# Substitutions in a nanobody designed against NrdI

The target was NrdI from Bacillaceae, a flavoprotein involved in assembling class Ib ribonucleoside-diphosphate reductase. The site was a helical surface bordered by loops, and the binder was a 123-residue nanobody (VHH).

Target sequence: MLIVAYASLTGNVRRFIASLDGFESIEISSDTVIKSPFVLITYTTGKGQTPREVVHFLERGDNSKNLKGVIGSGNRNWGRNFCKGAKSVSSFYNVPLIHEFEMSGSLDDISIVTDKLKELKGRCKIDKMDTTE

Starting design: EVQLLESGGGEVQPGGSLRLSCAASGFSVSDYYMSWYRQAPGKQREWVSTIGLGGLTAYAESVKGRFTISRDNAKNTLYLQMSSLRAEDTAVYYCAKLKTGRRAFGVEEADYWGQGTLVTVKP

The predicted pose of the binder on its target:
């Protein structure tokens, strides 16, 4: 089972999540524990940082061991800081930056992310199976 | 020229606190992964904590919940706030600039080292 974990400040990510069908989602806080494989969707703060609740959540227990990828919501007007919160997570935890979208995302963004999450969910099932000898 | 200068070490009682500082020059601490390592007498140098881009942090299990890494980009300085100190925390503490921007924190990942600052936790 692949979980979609997310952080949202102004509702942009929350609205994007509402358009994703077929995935269990959790809005994270600093005390959230996720024991299943998950993908993180996050925004970037005004100074180009990863949100504090995301930093603390990924530090907590073994949460980061279950992180399989990250998706960023951002604003292109921020230039170099566009989706930097997600890019930093991708770099720090050595996981794929799956997708970047503006604000609440377009229909194309929803379609792309849905396809990539389905593909990743299939890989998580394979990774849990014993290999056939 | 890259230089790292640690300070803030000293003697403390068990349960005490210290804040270590590492003044950096020749590069911006905001552009690199920065780490603390420590070396107890007769032991190998070991990783303590790293701060990455975006404010992400990681800690060795032995110090989680007791130590906090931070940096001040305006002062170009890395910090390690240590609390609930124990005798096994006695070591020379080293500031390091890492070679890469990925999650690999072994001693071989350090590019430049400071001279170290001694922390002694009295039994």
């Amino acid at each position: 089972m692949l979980i979609v974990a997310y952080a949202s400040l102004t509702g942009n990510v929350r609205r994007f999540i509402a358009s994703l069908d077929g995935f269990e989602s959790i809005e994270i806080s600093s005390d959230t524990v996720i024991k299943s494989p998950f993908v993180l969707i996050t925004y970037t703060t005004g100074k180009g940082q990863t949100p504090r609740e995301v930093v603390h959540f990924l530090e907590r227990g073994d949460n980061s061991k279950n992180l399989k990828g990250v998706i960023g919501s951002g604003n292109r007007n921020w230039g170099r800081n566009f989706c930097k919160g997600a890019k930093s997570v991708s770099s720090f935890y050595n996981v794929p930056l799956i997708h970047e979208f503006e604000m609440s995302g377009s229909l194309d963004d929803i379609s792309i992310v849905t396809d990539k999450l389905k593909e990743l969910k299939g890989r998580c099932k394979i990774d849990k199976m014993d290999t056939t000898e | 020229e890259v230089q790292l200068l640690e300070s803030g070490g000293g003697e403390v009682q068990p349960g005490g606190s210290l804040r270590l500082s590492c003044a950096a020059s020749g590069f911006s601490v905001s552009d690199y992964y920065m780490s603390w390592y420590r070396q107890a007498p007769g032991k190998q140098r070991e990783w303590v904590s790293t701060i990455g881009l975006g404010g992400l942090t990681a800690y060795a299990e032995s110090v989680k919940g007791r130590f906090t890494i931070s940096r001040d980009n305006a002062k170009n300085t890395l910090y390690l706030q240590m609390s609930s100190l124990r005798a096994e925390d006695t070591a020379v503490y080293y500031c390091a600039k890492l070679k890469t921007g990925r999650r690999a924190f072994g001693v071989e990942e350090a590019d430049y080292w400071g001279q170290g600052t001694l922390v002694t936790v009295k039994p």

The site comprised target residues R52, V55, E59, S88, V89, S91, F92 and Y93 in helices, and target G48, Q49, T50 and N94 in loops. Numbering is sequential along each chain, with no antibody scheme, and residues not labelled as the target's belong to the binder. All structures came from modelling, and every effect on binding was computed from them rather than measured.

In the starting design, L56 of CDR2 lay against target V55, S88, V89 and F92. Its neighbours G54, G55 and T57 hydrogen-bonded to target T50, Q49 and E59, respectively. Y33, A58, R103 and F105 gathered around target F92, while Y33 and the G101 backbone hydrogen-bonded to target S91.

## 1. G101N

The G101N variant was predicted to bind more tightly than the starting design and was carried forward. This CDR3 position made a backbone hydrogen bond to target S91 both before and after, so the contacts did not explain the gain. Asparagine is less flexible than glycine and may have steadied the loop.

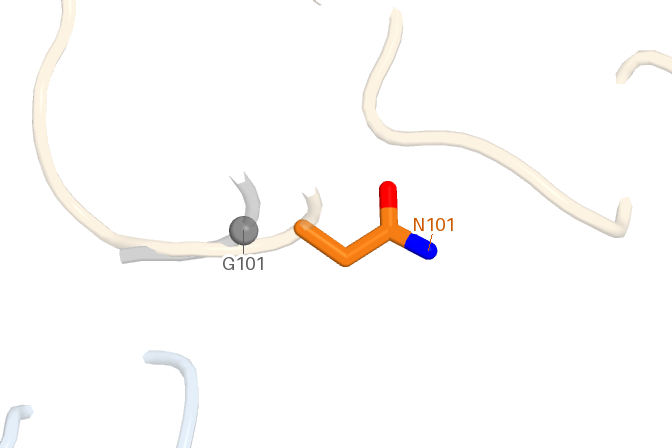
G101N, with no target residue near enough to draw; close-ups show the old side chain in gray, the new one in orange and target residues in blue. Dashes in these pictures mark polar contacts in a single prediction; some don't hold up in repeat predictions, and the text doesn't count them.

## 2. L56Y

With L56Y, the nanobody was expected to be a much weaker binder than the best design so far. Leucine had nestled among target T50, V55, S88, V89 and F92, whereas the variant could not be placed reliably. This largely nonpolar pocket may have been too small for a phenol ring. Leucine was retained.

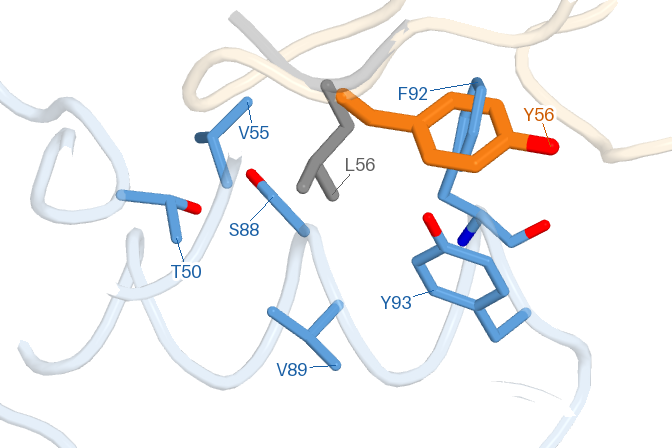
L56Y laid onto the earlier design's pose, with target T50, V55, S88, V89, F92 and Y93.

## 3. S28T+G52A+L56I

S28T+G52A+L56I was predicted to bind far more tightly and became the best design so far. In CDR2, the new methyl group of A52 rested against target F92, which glycine had only grazed, and I56 occupied the same pocket as leucine. Position 28 in CDR1 had no lasting target contact in either form.

Elsewhere, R103 gained a salt bridge to target E59 and a hydrogen bond between its backbone and that of target F92. Framework K64 bonded to the backbone of target E59. Hydrogen bonds from Y33 to target S91 and F92, and from G55 to target Q49, disappeared. A closer nonpolar fit was a plausible cause of the gain, but this variant could not assign it to any one substitution.

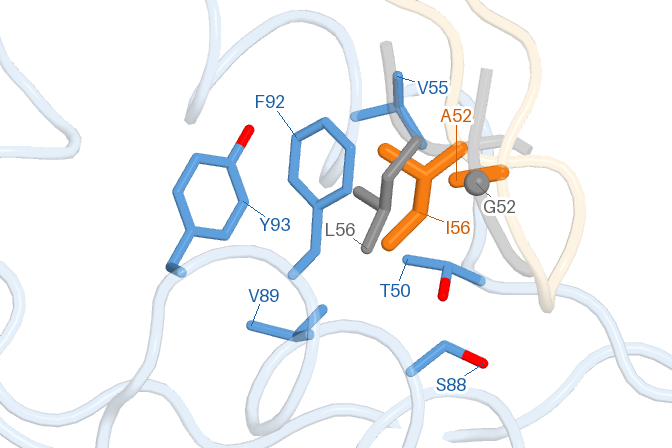
L56I and G52A with target T50, V55, S88, V89, F92 and Y93.

## 4. I56N

I56N gave a variant predicted to bind far more weakly, and it was discarded. Asparagine hydrogen-bonded to target T50 and still touched target F92, but lost isoleucine's contacts with target V55, S88 and V89. T57 gained a hydrogen bond to target E59, while R103 lost its salt bridge and backbone bond. The new polar contacts apparently could not compensate for a poorly filled hydrophobic pocket.

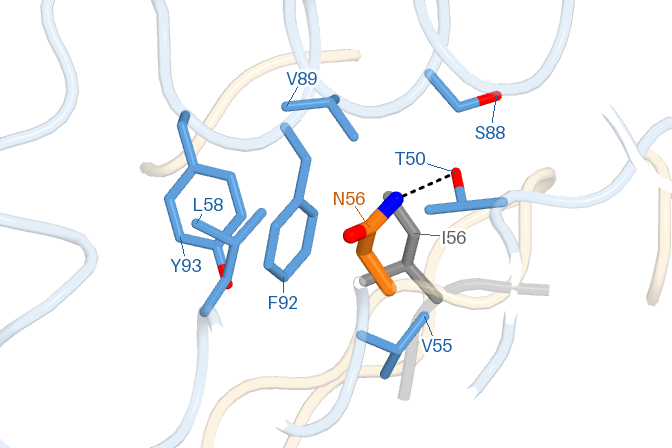
I56N among target T50, V55, L58, S88, V89, F92 and Y93.

## 5. Y33A

The Y33A variant was expected to be a stronger binder and became the best design so far. The CDR1 tyrosine had leaned on target F92, whereas alanine made no persistent target contact. Meanwhile, N101 gained a hydrogen bond to target S91. Removing the ring may have given the asparagine room to form it, suggesting that a residue can touch the target and still be a net cost.

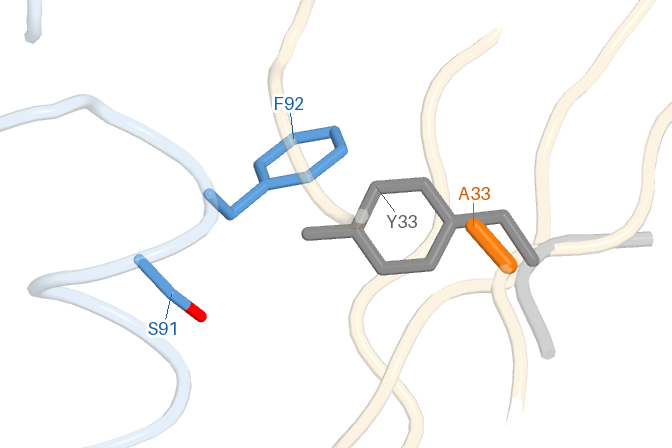
Y33A beside target S91 and F92.

## 6. L53S+T57E+R102L

Combining L53S+T57E+R102L produced a nanobody predicted to bind much more weakly, and none of the substitutions was kept. The original residues had made only glancing contacts: L53 with target S88, T57 with target R52, V55 and E59, and R102 with target S91, F92 and N94. No dependable arrangement emerged for the variant. Repulsion between E57 and target E59 was possible, but the three effects could not be separated.

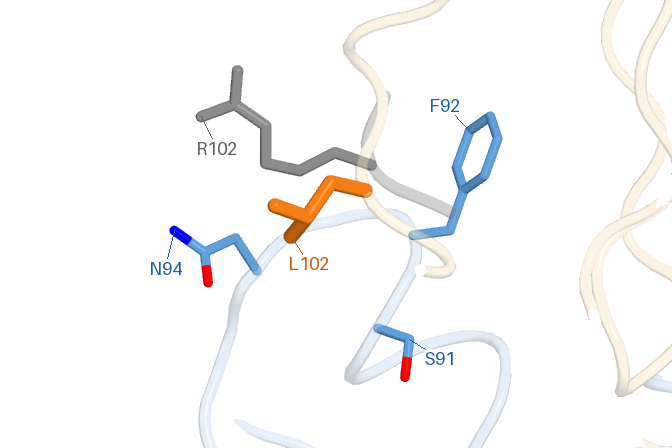
R102L with target S91, F92 and N94.

## 7. I56R

A much weaker binder was expected from I56R, so isoleucine stayed. It had contacted target T50, V55, S88, V89 and F92, while the arginine variant had no well-defined position on the target. Burying a long, charged side chain in this pocket would probably have caused crowding and stripped the charge of water.

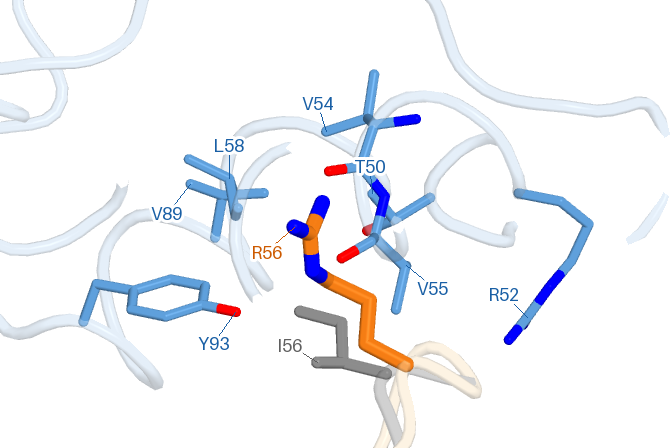
I56R overlaid on the earlier design's pose, with target T50, R52, V54, V55, L58, V89 and Y93.

## 8. I56L

The reversion I56L was predicted to bind far more weakly and was not adopted. Its modelled complex was too uncertain for contacts to be compared. Leucine matches isoleucine in size and is similarly hydrophobic, but branches one carbon farther from the backbone. Shape therefore seemed to matter at position 56, at least in a design containing A33 and A52.

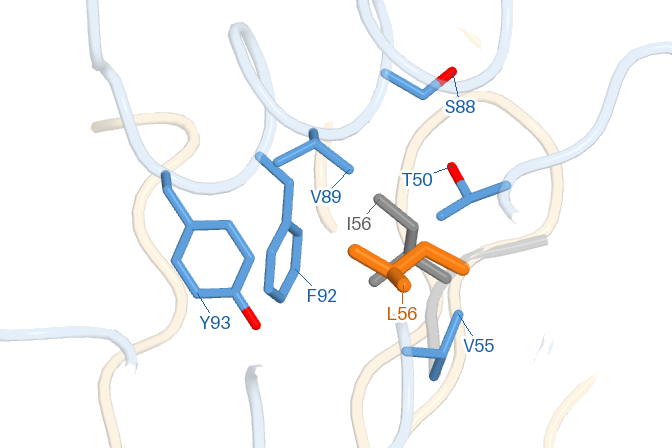
I56L with target T50, V55, S88, V89, F92 and Y93.

## 9. G54R

G54R was expected to make a far weaker binder and was set aside. Glycine had hydrogen-bonded through its backbone to target T50 and S88. Arginine kept the first bond, added others to target G48 and N81, and lay along target Q49, K84 and S88, bringing its positive charge near that of the lysine.

Although G55 and A58 also gained contacts, I56 lost target V55 and F105 lost target F92. The added side chain may have shifted the nanobody away from its central nonpolar contacts, with charge repulsion as a further cost.

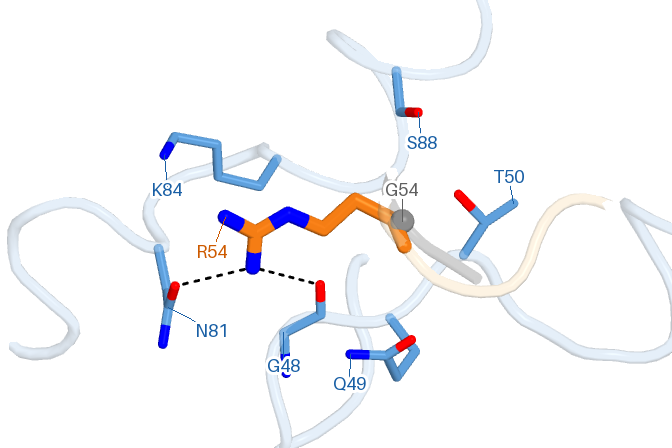
G54R with target G48, Q49, T50, N81, K84 and S88.

## 10. A52G+I56L+N101P

Relative to the best design so far, A52G+I56L+N101P was predicted to bind much more weakly and was dropped. G52 only skimmed target F92, L56 kept isoleucine's pocket partners, and P101 touched target S91 without asparagine's hydrogen bond. G55, T57 and A58 gained contacts, but the R103 salt bridge to target E59 and the F105 contact with target F92 were lost. Variant 8 suggested that leucine alone could have been enough, leaving the other substitutions' contributions unresolved.

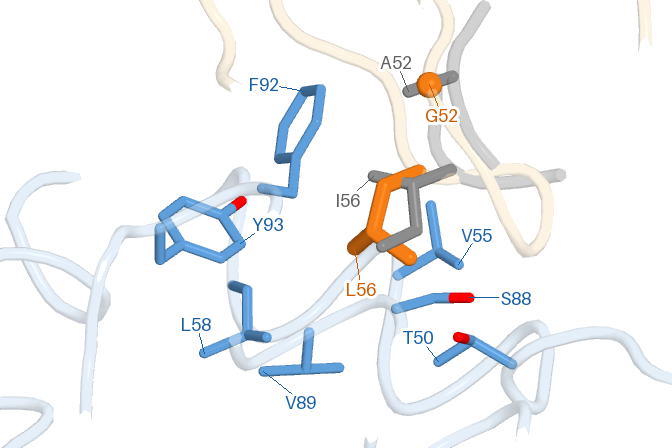
I56L and A52G with target T50, V55, L58, S88, V89, F92 and Y93.

## 11. D31N+T100S+N101P

The D31N+T100S+N101P variant was expected to be a far weaker binder and was not retained. Neither D31 in CDR1 nor T100 in CDR3 had consistently touched the target, whereas N101 had hydrogen-bonded to target S91. The variant's placement was unreliable. Proline restricts the backbone and lacks asparagine's amide, making it a plausible cause, although it was not tested alone.

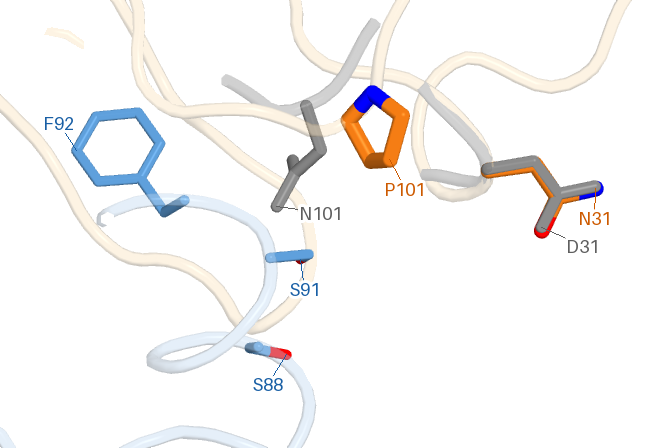
N101P and D31N laid onto the earlier design's pose, with target S88, S91 and F92.

## 12. L53H

With L53H, the nanobody was predicted to bind much more weakly, so leucine remained. Leucine had brushed target S88, and histidine made similarly light contact with target S88 and S91. I56 gained contact with target Y93 and A58 with target F92, but G54 lost its backbone hydrogen bond to target S88. CDR2 may have shifted, though these modest changes did not fully explain so large an effect.

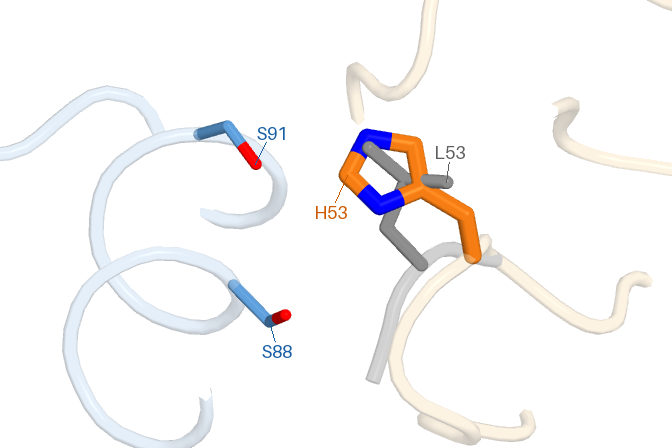
L53H beside target S88 and S91.

## 13. G54H

G54H was predicted to bind far more weakly and was rejected. Histidine preserved glycine's backbone bond to target T50, bonded to the backbone of target G48 and rested against target K84 and S88. However, I56 again lost target V55, and N101 lost its hydrogen bond to target S91. Because histidine is mostly uncharged, bulk seemed a better explanation than charge for the effect it shared with arginine.

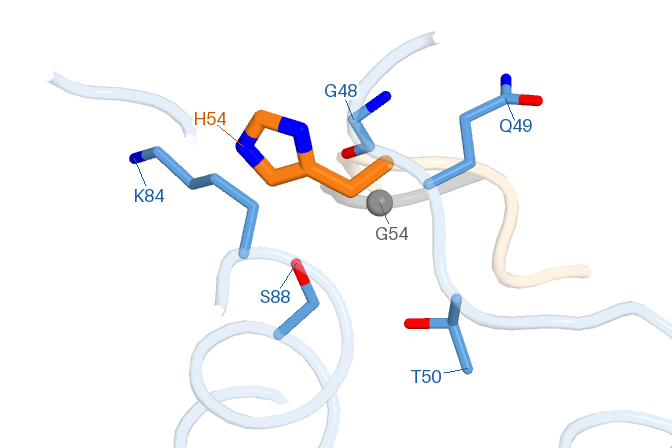
G54H with target G48, Q49, T50, K84 and S88.

## 14. G54P+I56Y+N101Y

A far weaker binder was expected from G54P+I56Y+N101Y, leaving the best design so far unchanged. The replaced residues had supplied backbone bonds to target T50 and S88, the side chain in the hydrophobic pocket, and a hydrogen bond to target S91. No trustworthy complex was obtained. Proline's rigidity and missing backbone NH, or the bulk of either tyrosine, could have been responsible.

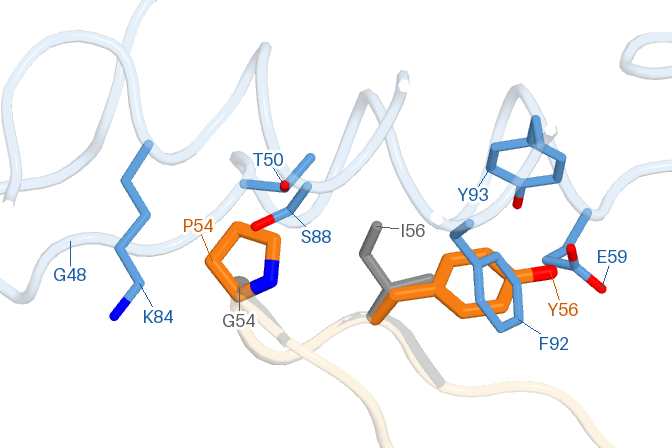
I56Y and G54P overlaid on the earlier design's pose, with target G48, T50, E59, K84, S88, F92 and Y93.

## 15. A52R

The A52R variant was predicted to bind much more weakly, and alanine was kept. Its methyl group had sat directly against target F92, whereas the arginine variant could not be positioned with confidence. A space that had accommodated glycine and alanine was probably too tight for a long, charged side chain.

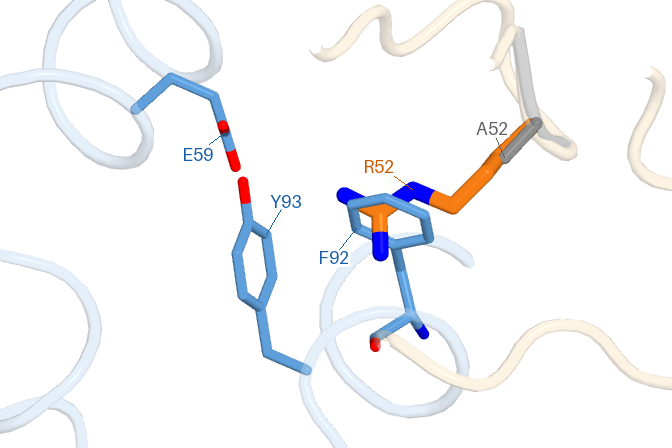
A52R laid onto the earlier design's pose, with target E59, F92 and Y93.

## 16. G55K+T57L+R102S

Together, G55K+T57L+R102S were expected to yield a much weaker binder and were not carried forward. The G55 backbone had hydrogen-bonded to target R52, while T57 and R102 had made only marginal contacts. The variant's binding orientation was unresolved. Lysine might have strained the glycine-rich turn or been repelled by target R52, but its effect was not isolated.

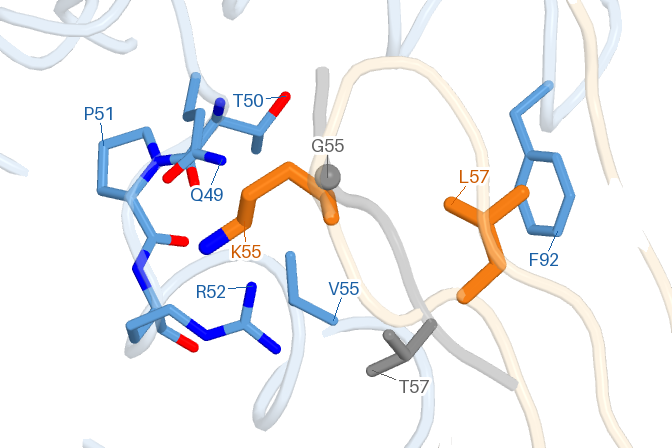
G55K and T57L overlaid on the earlier design's pose, with target Q49, T50, P51, R52, V55 and F92.

## 17. R102P

R102P was predicted to bind far more weakly and was discarded. Arginine had only lightly touched target S91, F92 and N94, and the variant gave no reliable complex for comparison. Position 102 lay between N101 and R103, both hydrogen-bonded to the target, so proline may have distorted the backbone that held them in place. A role for the arginine side chain itself could not be excluded.

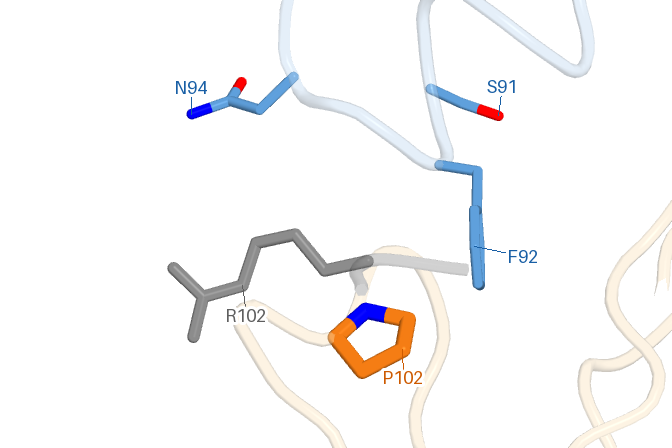
R102P laid onto the earlier design's pose, with target S91, F92 and N94.

## 18. G54T

The G54T variant was expected to be a much weaker binder, so glycine was retained. Threonine kept the backbone bond to target T50, formed hydrogen bonds to target T50 and S88, and also contacted target Q49 and K84. Elsewhere, the binder's own T50 met target F92, I56 reached target Y93, and T57 bonded to target E59.

Against these gains, R103 lost its salt bridge, F105 lost target F92, and I56 lost target V55. That last loss had also accompanied arginine and histidine, suggesting that even a modest side chain at position 54 displaced I56 within its pocket.

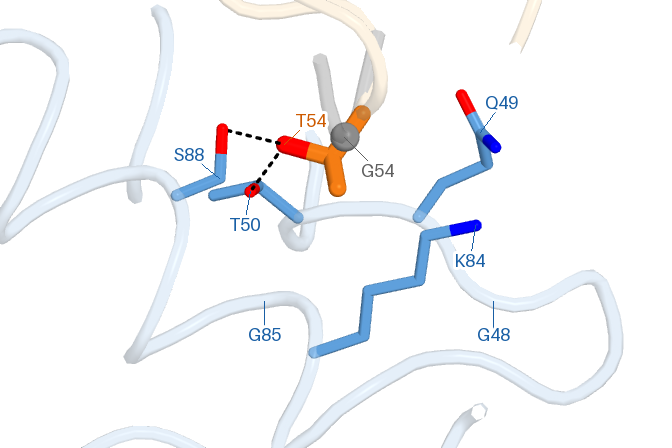
G54T with target G48, Q49, T50, K84, G85 and S88.

## The final design and what the predictions favored

The best design overall was variant 5, carrying S28T+Y33A+G52A+L56I+G101N. It was predicted to bind far more tightly than the starting design, and its interface was modelled with confidence.

Final design: EVQLLESGGGEVQPGGSLRLSCAASGFTVSDYAMSWYRQAPGKQREWVSTIALGGITAYAESVKGRFTISRDNAKNTLYLQMSSLRAEDTAVYYCAKLKTNRRAFGVEEADYWGQGTLVTVKP

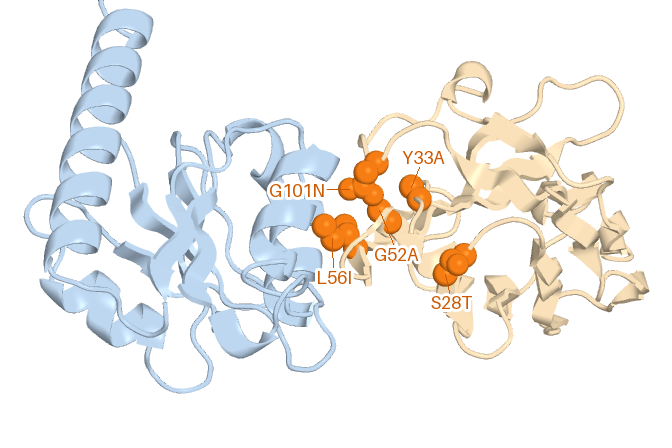
The whole final complex, with the target in pale blue, the binder in pale orange and side chains that differ from the start as orange spheres.

The predictions favored a closely fitted nonpolar centre around target F92. Isoleucine at position 56 suited the pocket formed by target T50, V55, S88, V89 and F92 better than leucine, asparagine or arginine, and both tyrosine variants fared poorly. Alanine supplied a small contact at position 52 and was preferred to tyrosine at position 33. R103 and F105 completed the surroundings of target F92, although neither was substituted.

Around this centre, the favored design used the backbones of G54 and G55 to hydrogen-bond to target T50, S88 and R52. It placed the polar N101 at target S91, while target E59 received a salt bridge from R103 and a hydrogen bond to its backbone from K64.

The predictions disfavored arginine at position 52, histidine at 53, proline at 102 and every replacement tried for G54. Extra contacts at the rim did not make up for a disturbed centre, so the modelled preference was for a compact, glycine-containing CDR2 turn that kept I56 seated against target V55.